The target is a bacterial KOW domain-containing protein.

Target sequence: MYLIHAAPKKIKLILNILKKVEELKVYETKLPDYLFVNVDPSRFLPEEFVTAARIEYFKGSYTTFLKDAGRISELIKKEIYPPGTPVRIVGGRYEGFSGIVKGMSGEKYNVEVSVWGAILRAECPPSEVKKTEARF

Starting nanobody, numbered sequentially like the target: QVQLQESGGGLVQPGGSLRLSCAASGFFIILVNMRWYRQAPGEEREFVAFIAPLGGTTNYADSVKGRFTISRDNGKNTLYLQMNSLKPEDTAVYFCVADVGNRVFSWGQGTQVTVSS

Folding the sequences together gives this model.
Amino acid sequence: MYLIHAAPKKIKLILNILKKVEELKVYETKLPDYLFVNVDPSRFLPEEFVTAARIEYFKGSYTTFLKDAGRISELIKKEIYPPGTPVRIVGGRYEGFSGIVKGMSGEKYNVEVSVWGAILRAECPPSEVKKTEARF
Amino acid sequence: QVQLQESGGGLVQPGGSLRLSCAASGFFIILVNMRWYRQAPGEEREFVAFIAPLGGTTNYADSVKGRFTISRDNGKNTLYLQMNSLKPEDTAVYFCVADVGNRVFSWGQGTQVTVSS
Repeated sequence: MYLIHAAPKKIKLILNILKKVEELKVYETKLPDYLFVNVDPSRFLPEEFVTAARIEYFKGSYTTFLKDAGRISELIKKEIYPPGTPVRIVGGRYEGFSGIVKGMSGEKYNVEVSVWGAILRAECPPSEVKKTEARF
Repeated sequence: QVQLQESGGGLVQPGGSLRLSCAASGFFIILVNMRWYRQAPGEEREFVAFIAPLGGTTNYADSVKGRFTISRDNGKNTLYLQMNSLKPEDTAVYFCVADVGNRVFSWGQGTQVTVSS
């Protein structure tokens, strides 16, 4: 599969050109910056589009890409707290304590939790953690 | 599940080199913006390096230009940071980060880099 990455306006123009080419199968995604095609599209595009886009062979499957694009589209709807974010634990074992986000393991936060002056490390799902105002 | 896993951190002498790795699963790194950030104790998080999708533009913080190189291996779905000419001020926890349209959807757990005599 070949992947085309360009500005959304360019993708729309490229799509209109490539959909007219019988040899090509063009696949749209939920990400507006991308098209997939089954063969190298470069010889079917005006040079100005080839230079304005990134076109690269993609070894992965189109079906797997569509699932990943759908998942990413859902994930970006929620705020991800960066390392250093002060939080309150709002569920689970350490409910009610304060902490600092230290990063992520998978989709869970690694939180440094303050418990009576002691520092503990916990893995907390996002549903159990809420960003606070600064300063703890 | 979406995951980023850093490795390759450690203790190194000034002037030394390290290569950090960030293995990604649940998405293809060629399709998203990938970044490195670092954070020293008591400091604000600092941008280090950026690589656009599909072998696109790279960008670096001024403090690391010419010393650090961001790259990726699409076959291994892994992001790299080659760090050369390391200085004590490079000491930090290094994080890889994934975003689309400046909206972050994944952070790694971080890997410690310590540059000390």

Every structure and outcome here reflects a prediction model's view of the interface, and none comes from a laboratory measurement.

With V100Y, in the binder's CDR3, predicted affinity increases over the starting design. Valine only grazes target Leu31 and Ile72, whereas tyrosine packs against both, reaches Asp33 and Ile76, and hydrogen-bonds to Asp33. A ring with a polar tip seems to suit this greasy patch with an acidic edge. This mutant becomes the running best.

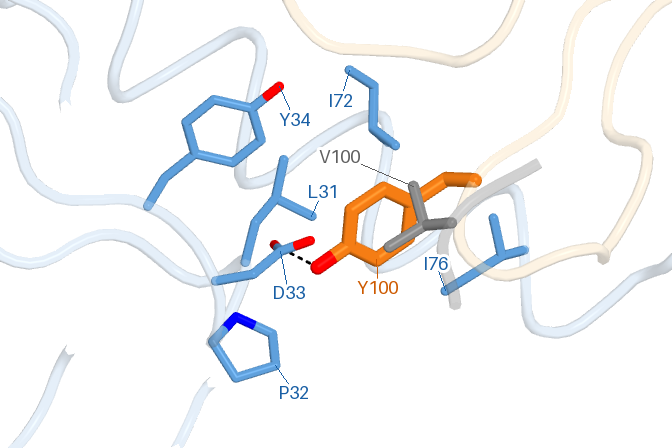
V100Y beside target Leu31, Asp33, Ile72 and Ile76, with the old side chain gray, the new one orange and target residues blue. Throughout, dashed lines are the polar contacts of just the one model drawn; only those that persist from model to model count as bonds in the text.

Y100I, at the same position, underperforms the running best in silico by a wide margin. The model cannot place this mutant with confidence, so its contacts are unknown. Isoleucine lacks tyrosine's reach and its hydroxyl for target Asp33, but so does the original valine, which leaves the severity unexplained.

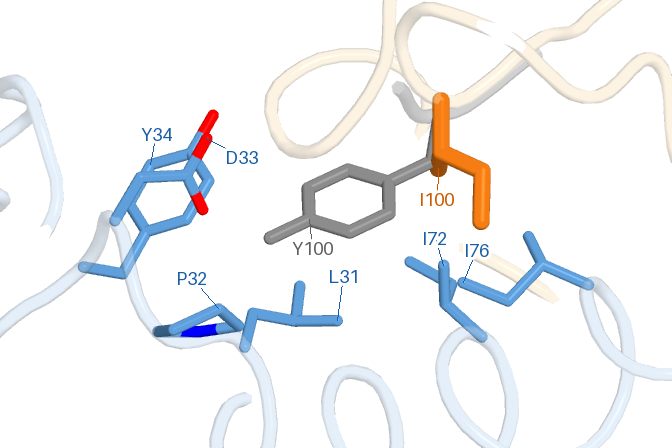
Y100I laid onto the earlier design's pose, near target Leu31, Asp33, Ile72 and Ile76.

The CDR1 replacement L31F is inferior by the score. Binder Leu31 packs against target Tyr34, Phe36, Phe65 and Ile72. Phenylalanine keeps Tyr34, including a backbone hydrogen bond, and Phe65, but trades Phe36 and Ile72 for Leu3 and Phe58. The flat ring may fit this hydrophobic hollow less well than a branched side chain.

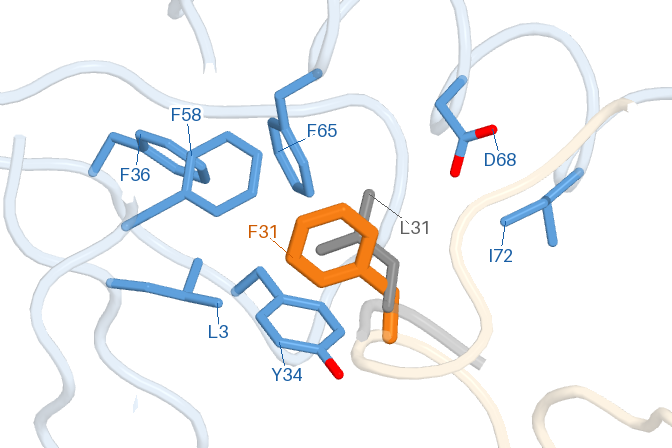
L31F among target Leu3, Tyr34, Phe36, Phe58, Phe65 and Ile72.

F28K, also in CDR1, leaves predicted affinity about the same. Binder Phe28 lies against target Thr64, Phe65 and Asp68, with a backbone hydrogen bond to Asp68, while lysine keeps only the Asp68 packing. A positive charge near that acid might offset the losses, although no salt bridge appears. Phenylalanine stays.

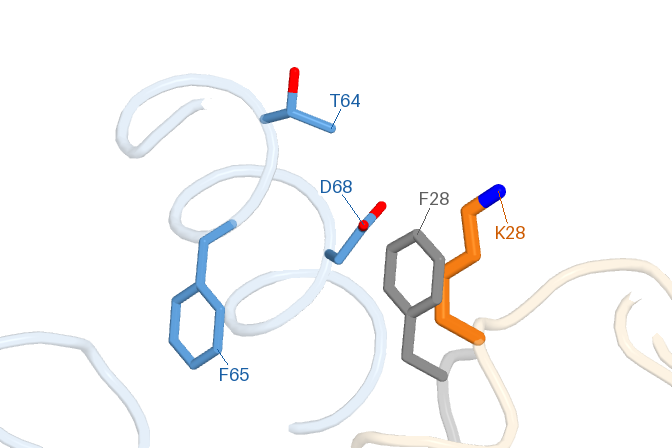
F28K next to target Thr64, Phe65 and Asp68.

Predicted affinity decreases with I30P in CDR1. Isoleucine rests on target Leu3 and Phe58, whereas proline merely brushes Tyr34, and binder Phe28 loses its packing with target Thr64 and Asp68. Proline probably both removes a hydrophobic anchor and constrains the loop. New contacts elsewhere with target Phe136 do not make up the difference.

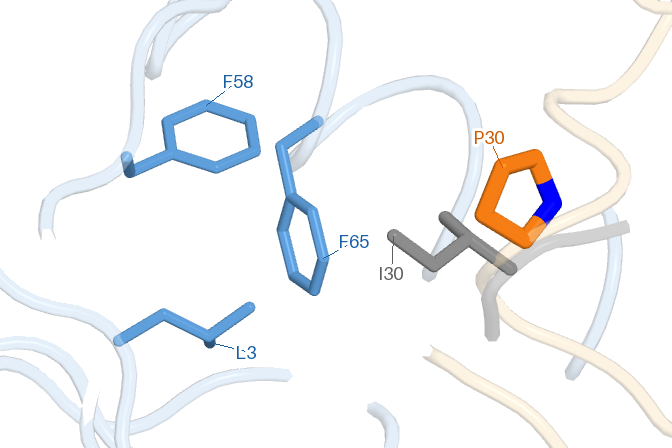
I30P near target Leu3, Phe58 and Phe65.

R103K, in CDR3, outperforms the running best in silico. Both side chains pack against target Ile76, and lysine actually gives up arginine's hydrogen bond to that residue's backbone. The gains lie in the framework, where binder Val2 and Arg45 hydrogen-bond to target Glu107 and Pro83 respectively, and binder Gln3 meets target Gly106. The slimmer side chain may let the framework settle more closely. V100Y+R103K is now the running best.

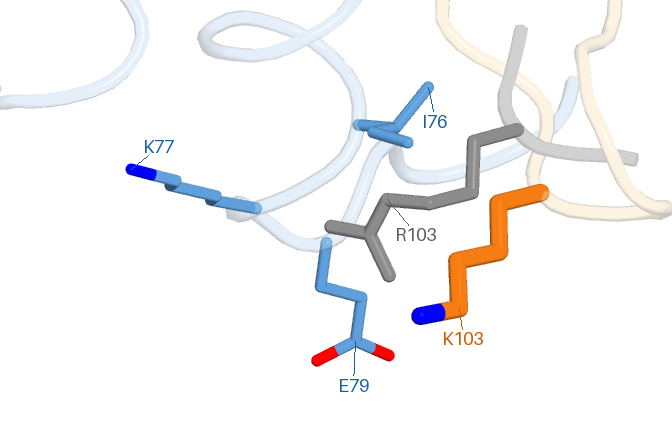
R103K beside target Ile76, Lys77 and Glu79.

The mutant carrying F28R is inferior by the score. In the running best, this CDR1 ring contacts target Phe58, Thr64, Phe65 and Asp68. Arginine retains only the Asp68 packing, and the binder's N-terminus loses its contacts with target Gly106 and Glu107. Since lysine was tolerated in the earlier background, losing the ring is unlikely to be the whole explanation.

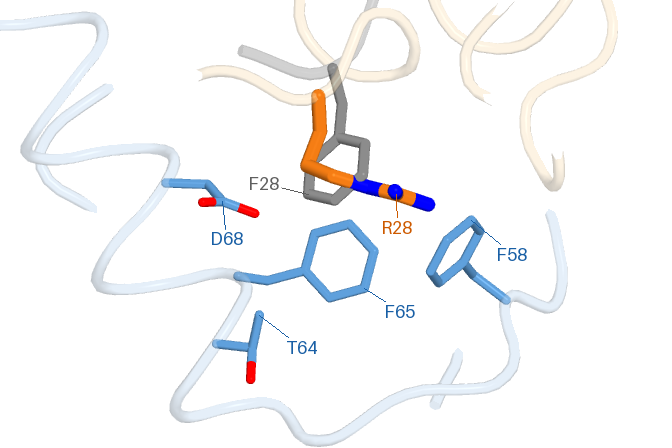
F28R near target Phe58, Thr64, Phe65 and Asp68.

F27W, in CDR1, brings a large decrease in predicted affinity. Tryptophan keeps phenylalanine's contact with target Ile72 and adds Asp68, but the binder's N-terminal contacts with target Gly106 and Glu107 disappear. The larger ring may be hard to accommodate beside the helix, though the contacts alone do not account for so steep a fall.

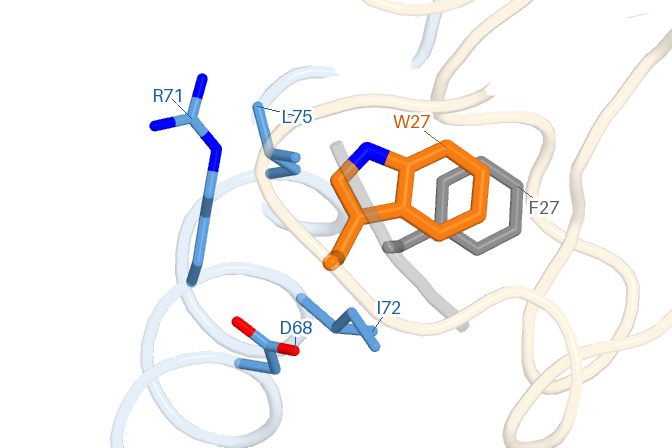
F27W alongside target Asp68, Arg71, Ile72 and Leu75.

V32T, another CDR1 replacement, underperforms badly in silico. Valine packs against target Ile72, while threonine makes only glancing contact with it and Tyr34. Binder Leu31 also shifts off target Phe36, and the N-terminus leaves target Glu107. The two side chains are similar in shape, so the likely cost is a hydroxyl where the interface favors a methyl group.

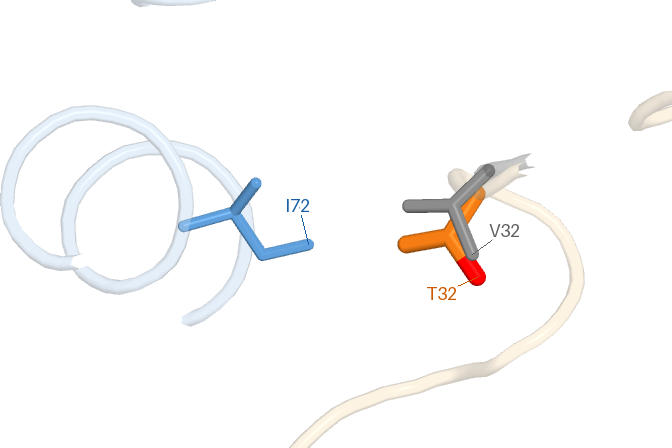
V32T next to target Ile72.

With F28N, predicted affinity decreases. Asparagine touches and hydrogen-bonds to target Asp68 but loses the ring's contacts with Phe58, Thr64 and Phe65. The pose shifts, and the binder's N-terminus parts from target Gly106 and Glu107. As with arginine, the trouble may lie partly in how the whole binder sits.

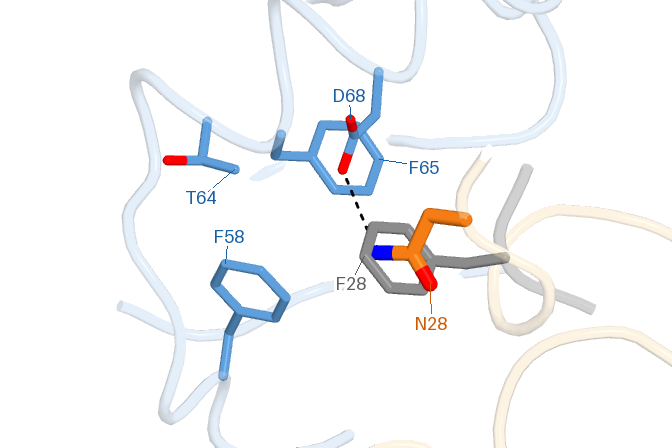
F28N near target Phe58, Thr64, Phe65 and Asp68.

By the score, Y100F in CDR3 is far inferior to the running best. The ring still packs against target Leu31, Ile72 and Ile76, but both the contact and the hydrogen bond with Asp33 are gone. Only a hydroxyl separates the two residues, which strongly suggests that engaging Asp33 is central to tyrosine's advantage.

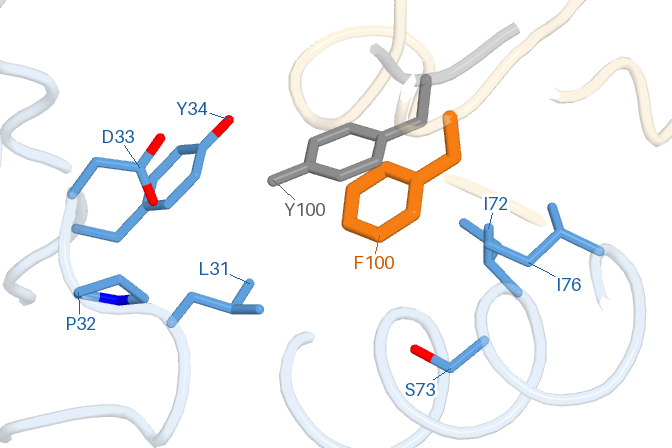
Y100F among target Leu31, Asp33, Ile72 and Ile76.

The CDR2 replacement G56R underperforms in silico. Glycine and arginine alike sit at the very edge of contact with target Arg54, and elsewhere binder Leu31 loses target Phe36. The contacts explain little here, though charge repulsion or the loss of glycine's backbone freedom could contribute.

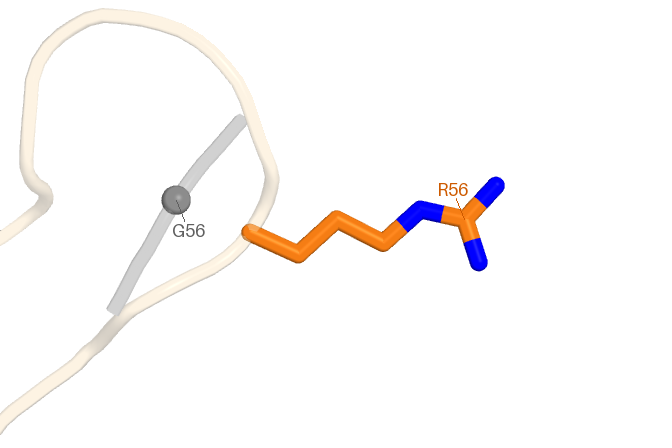
G56R with the old binder laid onto the new pose and no target residue close enough to draw.

Y100R is roughly level with the running best by the score. Arginine keeps target Leu31 and Ile72, loses Ile76, and swaps tyrosine's hydrogen bond to Asp33 for a salt bridge, while the CDR1 contacts rearrange. Together with the isoleucine and phenylalanine mutants, this suggests that a long side chain with a partner group for Asp33 matters more than aromaticity. Tyrosine is retained.

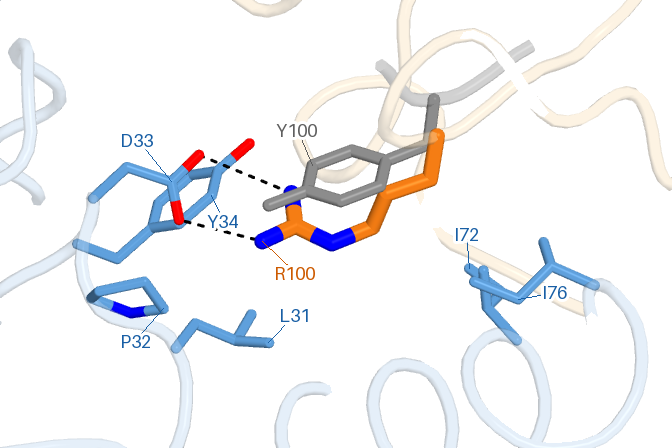
Y100R beside target Leu31, Asp33, Ile72 and Ile76.

Predicted affinity increases with G101R in CDR3. Glycine has no lasting contact with the target, whereas arginine packs against Pro8 and forms a salt bridge with Asp33. Binder Tyr100 keeps its own hydrogen bond to that acid, so the benefit probably comes from adding an interaction without displacing any. The running best becomes V100Y+G101R+R103K.

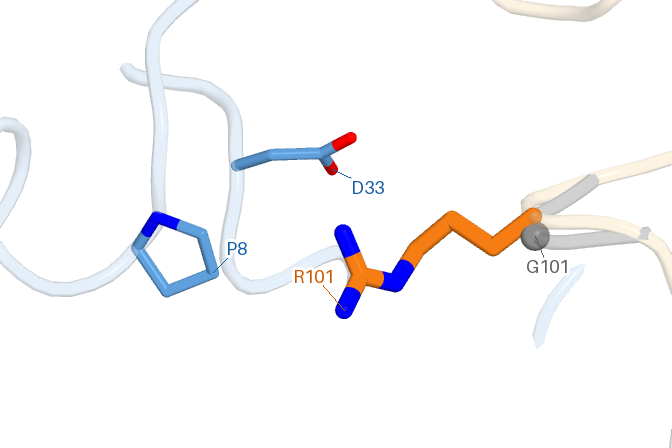
G101R with target Pro8 and Asp33.

L54W, in CDR2, is inferior by the score. Tryptophan keeps leucine's contacts with target Leu3, His5, Arg54 and Glu56, and adds packing and a hydrogen bond with Tyr34. However, binder Ile30 loses target Leu3 and Phe58, and binder Leu31 loses target Ile72. The bulky ring appears to make its gains at the expense of CDR1.

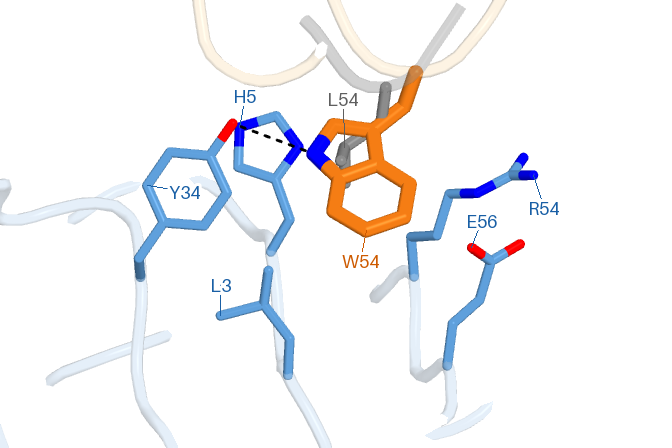
L54W among target Leu3, His5, Tyr34, Arg54 and Glu56.

For I29F in CDR1, predicted affinity decreases. Neither side chain holds a steady contact with the target, yet neighboring binder Phe28 loses its packing with target Thr64 and its backbone hydrogen bond to Asp68. Position 29 may help shape the loop, making the effect indirect.

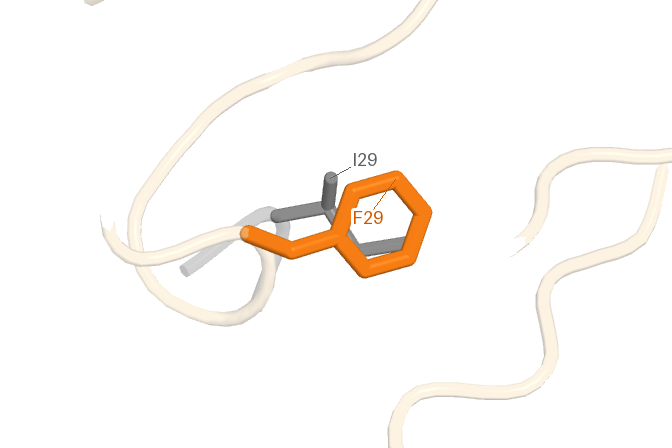
I29F, with no target residue near enough to be drawn.

The best design overall is V100Y+G101R+R103K, which far outperforms the starting nanobody in silico and has a confidently modelled interface.

Final sequence: QVQLQESGGGLVQPGGSLRLSCAASGFFIILVNMRWYRQAPGEEREFVAFIAPLGGTTNYADSVKGRFTISRDNGKNTLYLQMNSLKPEDTAVYFCVADYRNKVFSWGQGTQVTVSS

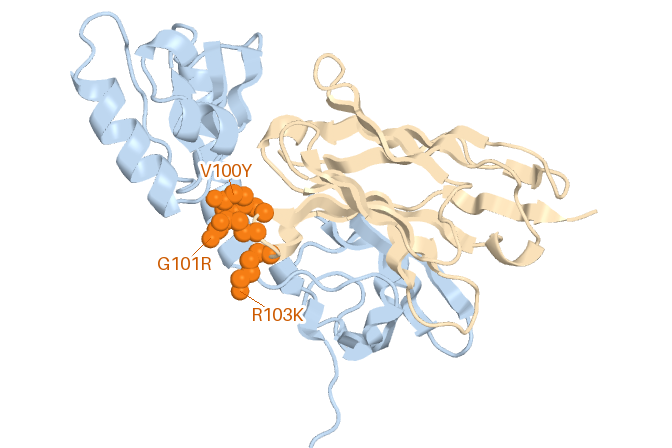
The whole final complex, with the target pale blue, the binder pale orange and the side chains that differ from the start as orange spheres.

The predictions favor a binder that engages target Asp33 while covering the hydrophobic surface beside it. Position 100 needs length and a polar tip, with tyrosine and arginine performing similarly, and arginine at 101 adds a salt bridge to the same acid. Lysine is preferred to arginine at 103.

In CDR1, the model favors keeping Phe27, Ile29, Ile30, Leu31 and Val32, a hydrophobic stretch that presents a close fit to target Leu3, Tyr34, Phe58, Phe65 and Ile72. Position 28 tolerates lysine in the one background tested, but nothing tried there beats phenylalanine. CDR2 does better with Leu54 and Gly56 left in place. Binder Val104 and Phe105 cover target Ile72, Leu75, Ile76 and Ile80, and the framework, including Arg45, Phe95 and Trp107, meets the target around Pro82, Pro83 and Met104, although these positions remain untested.

The predictions argue against purely nonpolar side chains at 100, larger rings at 27, 29, 31 and 54, proline at 30 and a hydroxyl at 32. They also caution against replacements that gain a local contact while loosening CDR1 or drawing the binder's N-terminus away from target Gly106 and Glu107.